# Meeting a Greasy Groove and a Strand Edge

How does a small protein hold on to a surface that offers mostly alanine, leucine and glycine? There is little charge to grip, so a binder must fit side chains closely against apolar patches and satisfy the backbone groups that the loops and an exposed strand leave open. Our target is precorrin-6Y C(5,15)-methyltransferase (decarboxylating) from Actinomycetes, perhaps one domain of it, and our binder is a 67-residue miniprotein.

The target reads: MPALRVVTGPAPDALAGLPAPDAVFVGGGVTAPGLLDGCWDALRPAGRLVVHAVTLESERELTLRHAALGGSLTRISVEHAEPLGSLTGWAPSRAVTQWAVTVPEAAGTDEPVPSGTPGEDAR

The starting binder reads: MRIIVIIEYRNEDGPMTEEQIEERKELIREMVGPENEDFEVERVRAYPTGDPNTYLFLVILIPKSSR

Folding the sequences together gives this model.
């Protein structure tokens, strides 16, 4: 079931009227109501969705969608060399959780549960 | 081919003015468009969120004329 949307304002309008994209990369705003559902619905079949999360709340959303829709879930950690007094040390950046997934080629907007559904919706 | 990149931006000084939004769009165009070999920025749209200080910027990318 799609999430209850209390979203008012231009987010649906920002996606509306655009030709279906081949890929969407979401670099933030994961918890904005309706955003990920909107991205999923806007993508063409076989389109690619890649989402980054740096907060626990956003990561929770990604892990739930990964469990429901499949794809890959990756944790990314980067460190940069920088001065440490007269020497050099590693400075870590905040870890990023990445969820990457391909929209099924037979995907409708309200297709039922993915429990081994016959056809192209299996992931 | 069309790619959408969604960038979250939080303005530390409160809600963005229209001028600040346009400045941010131009900065995004500068950061993304000139150095990309394969894609150019067709459009940047700003979307307010439920948090008044936080905006989503949708960057619409299309292949450069030769693709």
């Amino acid at each position: 079931m799609p999430a209850l949307r209390v979203v008012t304002g231009p987010a649906p309008d920002a996606l509306a009227g655009l030709p279906a994209p081949d890929a969407v990369f979401v670099g933030g705003g994961v918890t904005a109501p309706g955003l990920l559902d909107g991205c999923w619905d806007a993508l063409r079949p076989a389109g690619r969705l890649v989402v980054h999360a740096v907060t626990l709340e956003s990561e929770r959303e990604l892990t739930l969608r990964h469990a429901a829709l499949g794809g890959s879930l990756t944790r990314i950690s980067v460190e940069h060399a920088e001065p440490l007094g007269s020497l050099t040390g590693w400075a870590p950046s905040r870890a990023v959780t990445q969820w990457a997934v391909t929209v099924p080629e037979a995907a409708g907007t309200d297709e039922p549960v993915p429990s081994g559904t016959p056809g192209e919706d299996a992931r | 081919m069309r790619i959408i990149v969604i960038i979250e931006y939080r303005n530390e000084d409160g809600p963005m003015t229209e001028e600040q939004i346009e400045e941010r769009k131009e900065l995004i165009r500068e950061m993304v468009g000139p150095e990309n070999e394969d894609f150019e920025v067709e459009r940047v749209r700003a979307y307010p969120t439920g948090d008044p200080n936080t905006y989503l910027f949708l960057v619409i990318l299309i292949p450069k004329s030769s693709r």

Every structure here is a computer model, and every verdict on binding is a prediction drawn from such models, not a measurement.

In the starting model, binder strand 1 runs beside the target's strand, with the backbones of R2, I4 and I6 pairing with target D22, A23, F25 and G27. Binder strands 2 and 3 cover target A14, L15, L18 and L35. Each mutant below is compared with the parent sequence, the best design so far.

## Along the target strand, D22 to F25

True or false: the mutant with I3T, V5A, Y47L and L58V would outperform the parent sequence in binding the target? False; it is predicted to underperform, and the parent stays. On strand 1, T3 still touches target A23, but A5 nearly loses F25, which V5 had covered. On strand 3, V58 keeps A14 and gives up L15. On strand 2, L47 gains D13 and A14. The smaller side chains at 5 and 58 may leave gaps, though the edits came together.

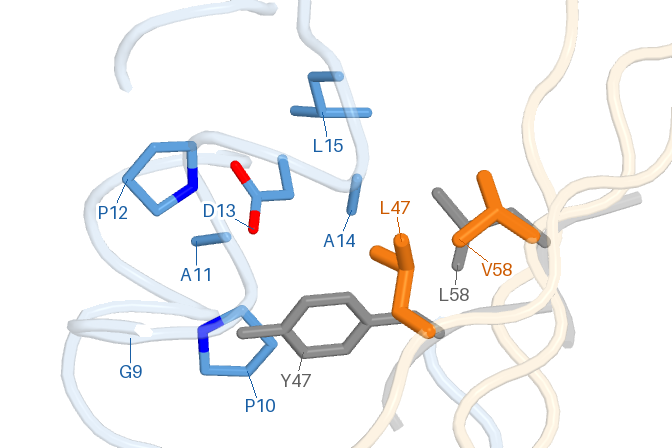
Y47L and L58V near target residues G9 to L15, with the old side chains in gray, the new ones in orange and the target's residues in blue. These views use one predicted model apiece and draw its polar contacts as dashes; the text follows the consensus of the predictions, so the two can differ.

Could you tell me whether R2F, Y47F and L56F together are likely to hurt the interaction with the target? Yes, the model expects weaker binding, so the parent is unchanged. Yet contacts grow: F2 keeps its backbone bonds to D22 and spreads over target L18, P19, A20 and P21, F47 reaches A14, and F56 adds P10, G29 and A32 to L35. The contacts don't explain the loss. More touching is not automatically better binding.

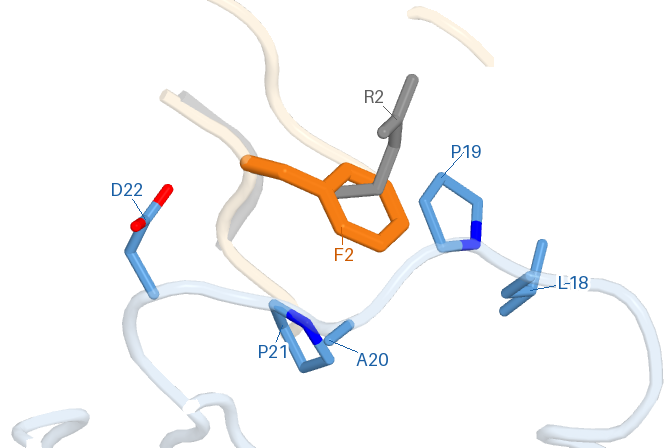
R2F beside target residues L18, P19, A20, P21 and D22.

Does I3E strengthen the binding of the binder to the target? No, binding is predicted to get weaker, and I3 remains. This edit stands alone, so the result belongs to it. I3, on strand 1, rests on target A23; E3 still does, and touches F25 too. The likely problem is a negative charge set against apolar neighbors.

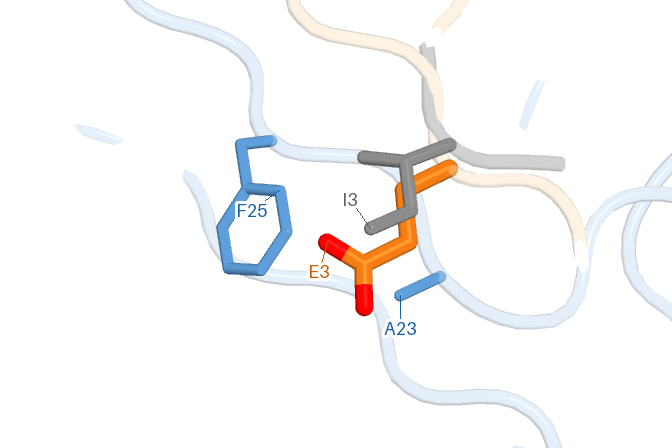
I3E beside target residues A23 and F25.

Is the mutant carrying I4F, L56M, L58M and I60L a stronger binder than the parent sequence? No, it is predicted to be weaker, and is set aside. F4 keeps its backbone pairing and adds L15, L18 and V24 to P21. On strand 3, though, M56 trades L35 for G29, M58 trades A14 and L15 for L18, and L60 loses its faint touch on L18. The poorer cover from strand 3 may outweigh F4's gains, but no single edit can be blamed.

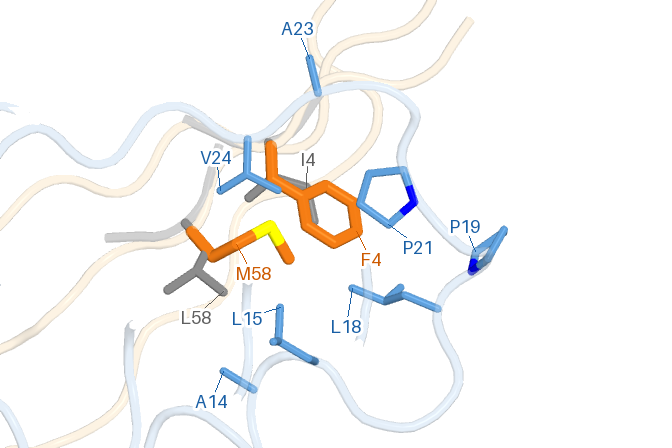
I4F and L58M among target residues A14, L15, L18, P19, P21, A23 and V24.

## The glycine turn, G28 and G29

Is the mutant with E8F, R43Y and P48T worse at binding than the parent sequence? Yes, by prediction it is worse, and the parent holds. E8, at the end of strand 1, lies against target G28 and G29; F8 does too, and adds L35. Y43 and T48 make only glancing contacts, as R43 and P48 did. Meanwhile R45 loses L18 and L58 loses L15. One inference is that the bulky ring at 8 disturbs these neighbors.

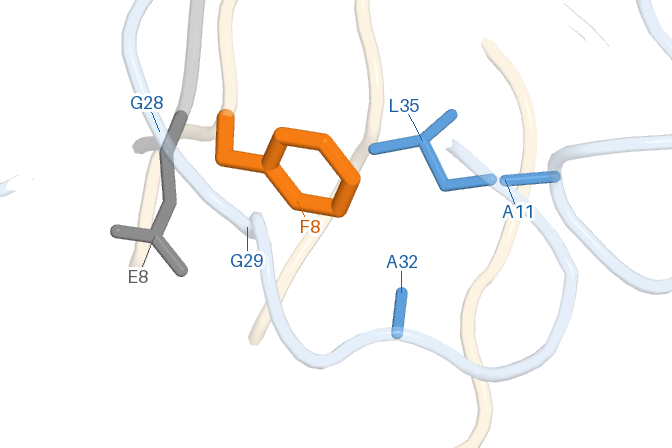
E8F near target residues A11, G28, G29, A32 and L35.

## The loop from G9 to A11

True or false: R43E, R45I, Y47S and L58I would together outperform the parent sequence? True, the model predicts better binding, and this mutant becomes the new parent. On strand 2, Y47 had barely met the target; the S47 side chain hydrogen-bonds to the backbone of G9 and A11. I45 keeps R45's contact with L18 but gives up its hydrogen bond to the backbone of A14. On strand 3, I58 swaps A14 for A11 and keeps L15. E43 touches nothing steadily. A small polar side chain plausibly suits this exposed loop backbone, though the four edits share the credit.

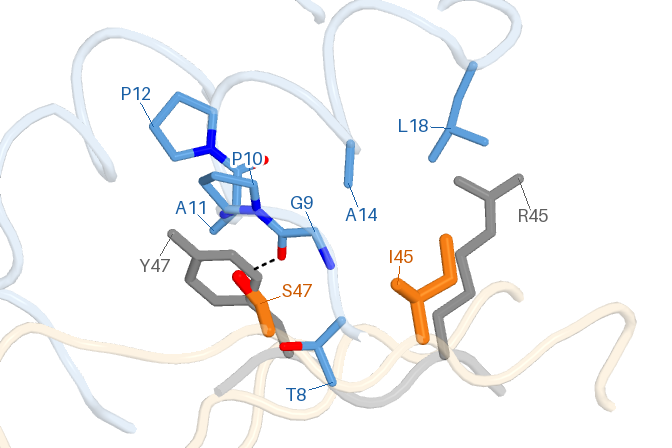
Y47S and R45I near target residues T8, G9, P10, A11, P12, A14 and L18.

What if S47 is then cut back to glycine: is S47G likely to hurt the interaction? Yes, it is predicted to, so S47 stays. This single edit is informative. Glycine has no side chain, so both hydrogen bonds and the packing on A11 vanish, and that loss is the probable reason.

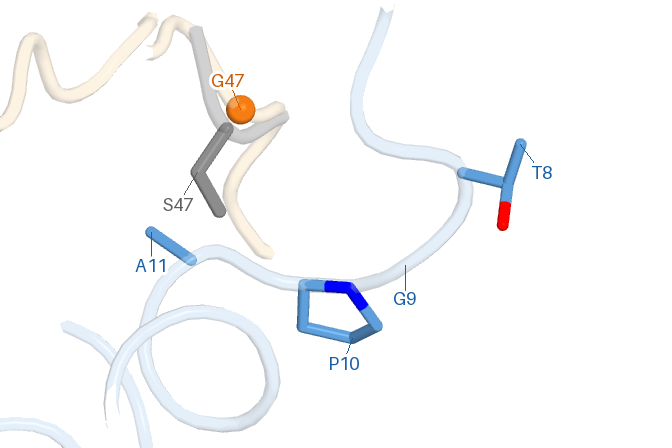
S47G near target residues T8, G9, P10 and A11.

## Strand 1 and the ground around L35

Does I7F strengthen the binding of the binder to the target? Yes, binding is predicted to be stronger, and F7 is carried forward. Curiously, neither I7 nor F7 has a steady contact with the target, and S47 even loses its hydrogen bond to A11. The contacts don't explain the gain. Perhaps the larger aromatic side chain supports the binder itself, but that is a guess.

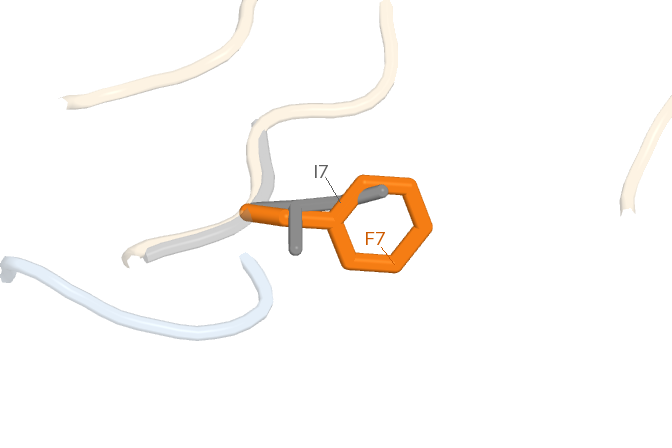
I7F, with no target residue close enough to be drawn.

Is the mutant with V5M, S47T and L56I a stronger binder than this parent? Yes, it is predicted to be stronger, and it becomes the parent sequence. M5 packs on target F25, which V5 had barely touched. T47 keeps P10 and A11 but drops the hydrogen bond to G9, and I56 leaves L35 for A11. I6 now covers L35, and I58 still packs on L15. Better apolar cover may repay the lost hydrogen bond, but the edits are not separated.

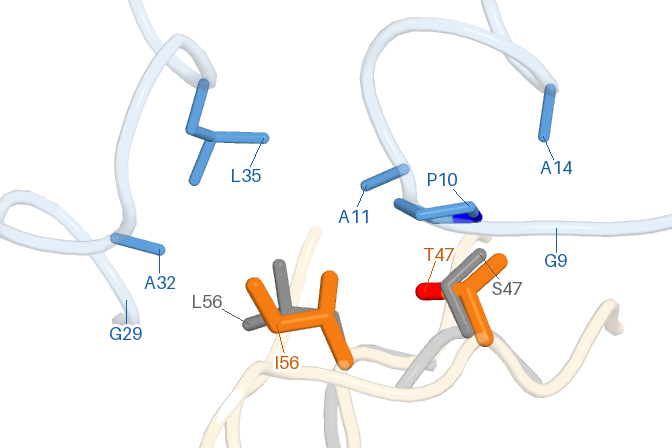
S47T and L56I near target residues G9, P10, A11, A14, G29, A32 and L35.

## From L15 across to the glycine turn

Is the mutant with M1L, I4Y, E8H and T47R worse at binding than the parent sequence? Yes, much worse by prediction, and the parent is kept. L1 still sits on D22. Y4 adds L18 and a side-chain hydrogen bond to the backbone of P19; H8 bonds to the backbone of G28 and reaches A32 and L35; R47 bonds to the backbone of A14 and A16. But the whole binder shifts, I56 and I58 lose A11, and P48 loses G9. The new hydrogen bonds may not pay for that lost apolar cover.

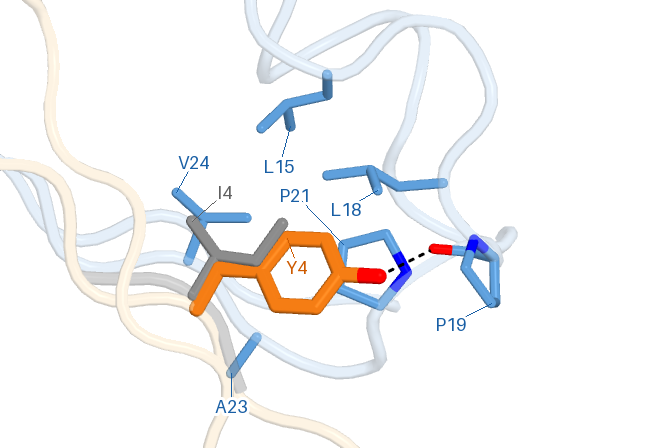
I4Y near target residues L15, L18, P19, P21, A23 and V24.

True or false: I3N, E8Y and I60M would together outperform the parent sequence? False; a far weaker binder is predicted, and the parent remains. In the parent, I3 grazes A23, E8 packs on G28 and G29, and I60 covers L18. For the mutant the model settles on no reliable placement, so there are no new contacts to interpret. Polar N3 near the apolar strand is one possible cause among three edits.

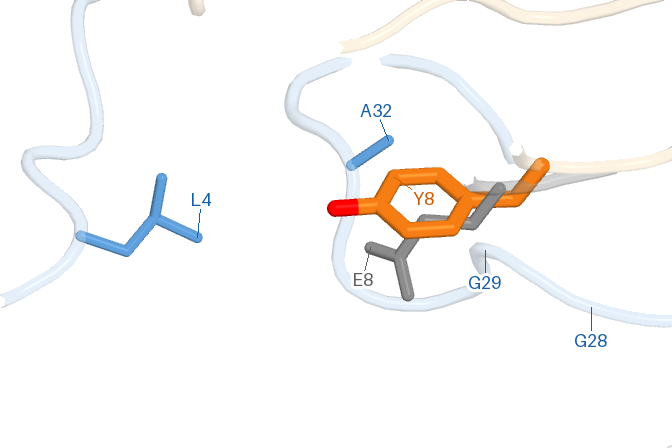
E8Y near target residues L4, G28, G29 and A32.

Are F7Y, I56Y and I58F, taken together, likely to hurt the interaction? Yes, severely, the model predicts, and none is kept. Y56 gains A32, L35 and a hydrogen bond to the backbone of G29; F58 gains A14; Y7 has no steady contact. Elsewhere, I4 loses L15 and V24, and T47 loses A11. The larger rings may crowd out neighboring contacts.

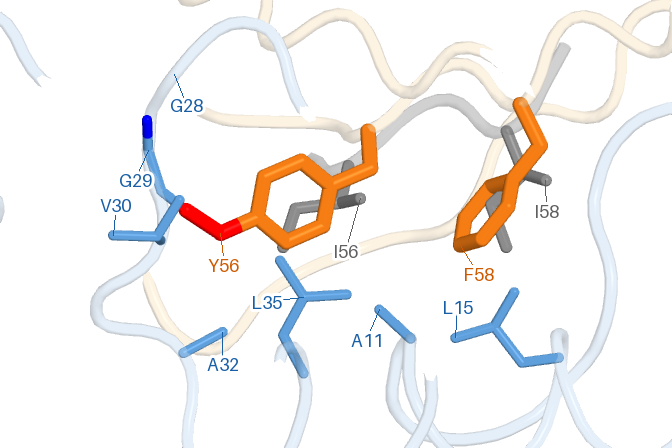
I56Y and I58F near target residues A11, L15, G28, G29, V30, A32 and L35.

Do R2Y, I6V, E8W and E42L strengthen the binding of the binder? No, binding is predicted to become far weaker, and the parent stands. The parent's R2 packs on P19 and P21, I6 fills the space by L15, V26 and L35, and E8 lies on the glycines, while E42 is idle. The mutant has no dependable modeled position. Shortening I6 and enlarging E8 could both harm the fit, but the model can't apportion blame.

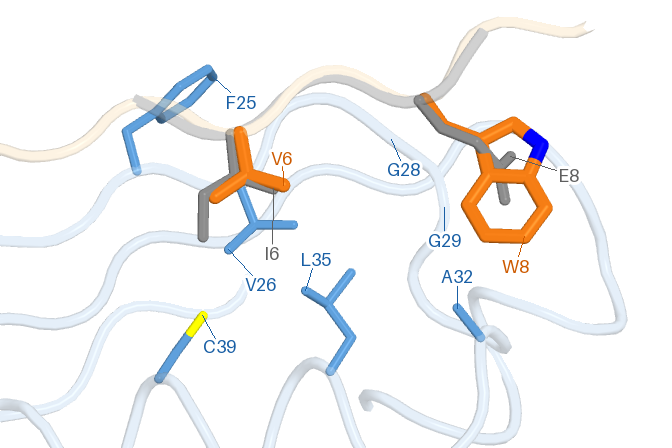
I6V and E8W near target residues F25, V26, G28, G29, A32, L35 and C39.

## The patch around A11 and L15

Is the mutant with I58F alone a stronger binder than the parent sequence? No, it is predicted to be weaker, and I58 stays. F58 keeps A11 and L15 and adds A14 and L35, but I4 loses L15 and V24 and P48 loses G9. With only one edit, the inference is cleaner: the ring probably takes space its neighbors were using.

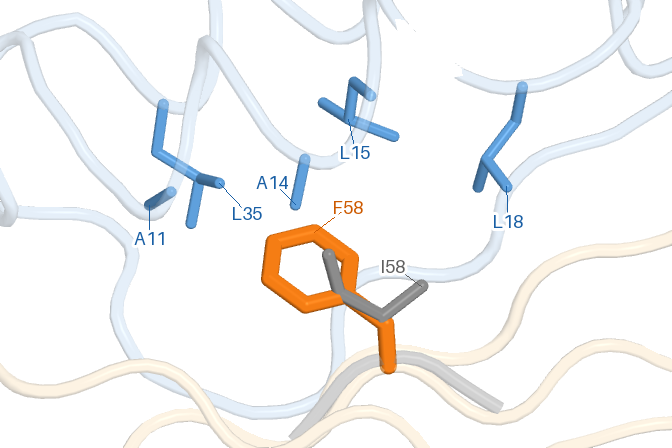
I58F near target residues A11, A14, L15, L18 and L35.

Is the mutant with I3M, E8R and I56T worse at binding than the parent sequence? Yes, far worse by prediction, and the parent is retained. M3 still grazes A23, R8 still lies on G28 and G29, and T56 still meets A11. E43 even gains a salt bridge with target R5, while T47 loses P10. Such small changes in contact don't explain so large a drop.

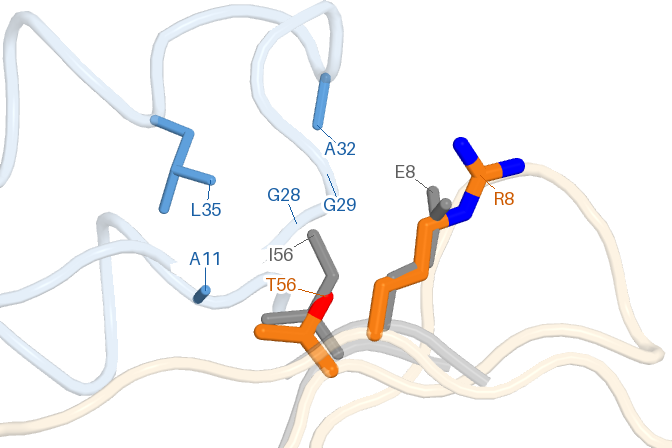
E8R and I56T near target residues A11, G28, G29, A32 and L35.

True or false: E8L, E42F and I58E would together outperform the parent sequence? False; the prediction is much weaker binding, and the parent is unchanged. Again the modeled placement is unreliable, so no new contacts can be read. A charge at 58, where isoleucine met apolar A11 and L15, is a plausible culprit, but E8L and E42F came with it.

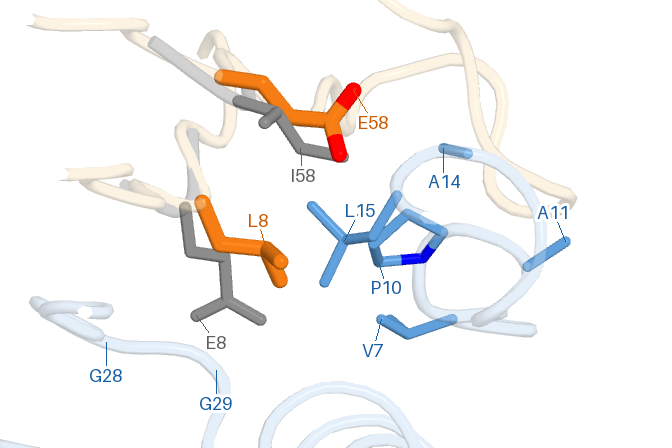
I58E and E8L near target residues V7, P10, A11, A14, L15, G28 and G29.

The best design overall is therefore the one that gained V5M, S47T and L56I on top of the earlier accepted edits. It is predicted to bind far better than the start, with a confidently modeled interface.

The final binder reads: MRIIMIFEYRNEDGPMTEEQIEERKELIREMVGPENEDFEVEEVIATPTGDPNTYIFIVILIPKSSR

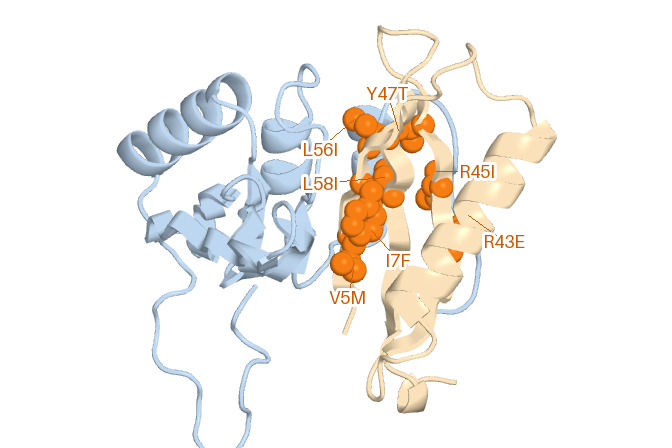
The whole final complex, with the target in pale blue, the binder in pale orange and the side chains that differ from the start as orange spheres.

## What this target wants from a binder

The predictions favor a strand 1 whose backbone pairs with D22, A23, F25 and G27 through R2, I4 and I6. Its side chains should be mostly apolar: isoleucine at 4 and 6, and methionine at 5 to cover F25. Position 3 should avoid a negative charge; the other replacements there also fared worse, but only in company. F7 helps for reasons the contacts don't show.

At 8, keep glutamate beside G28 and G29. Aromatic, apolar and positively charged replacements all came in weaker mutants, though never alone.

On strand 2, I45 suits L18, and position 47 wants a small side chain, serine or threonine, against the G9 to A11 loop; glycine is too little. On strand 3, isoleucine at 56, 58 and 60 covers A11, L15 and L18. Avoid phenylalanine at 58, and probably a charge there too. Above all, don't just count contacts: several mutants gained them and were still predicted to bind worse.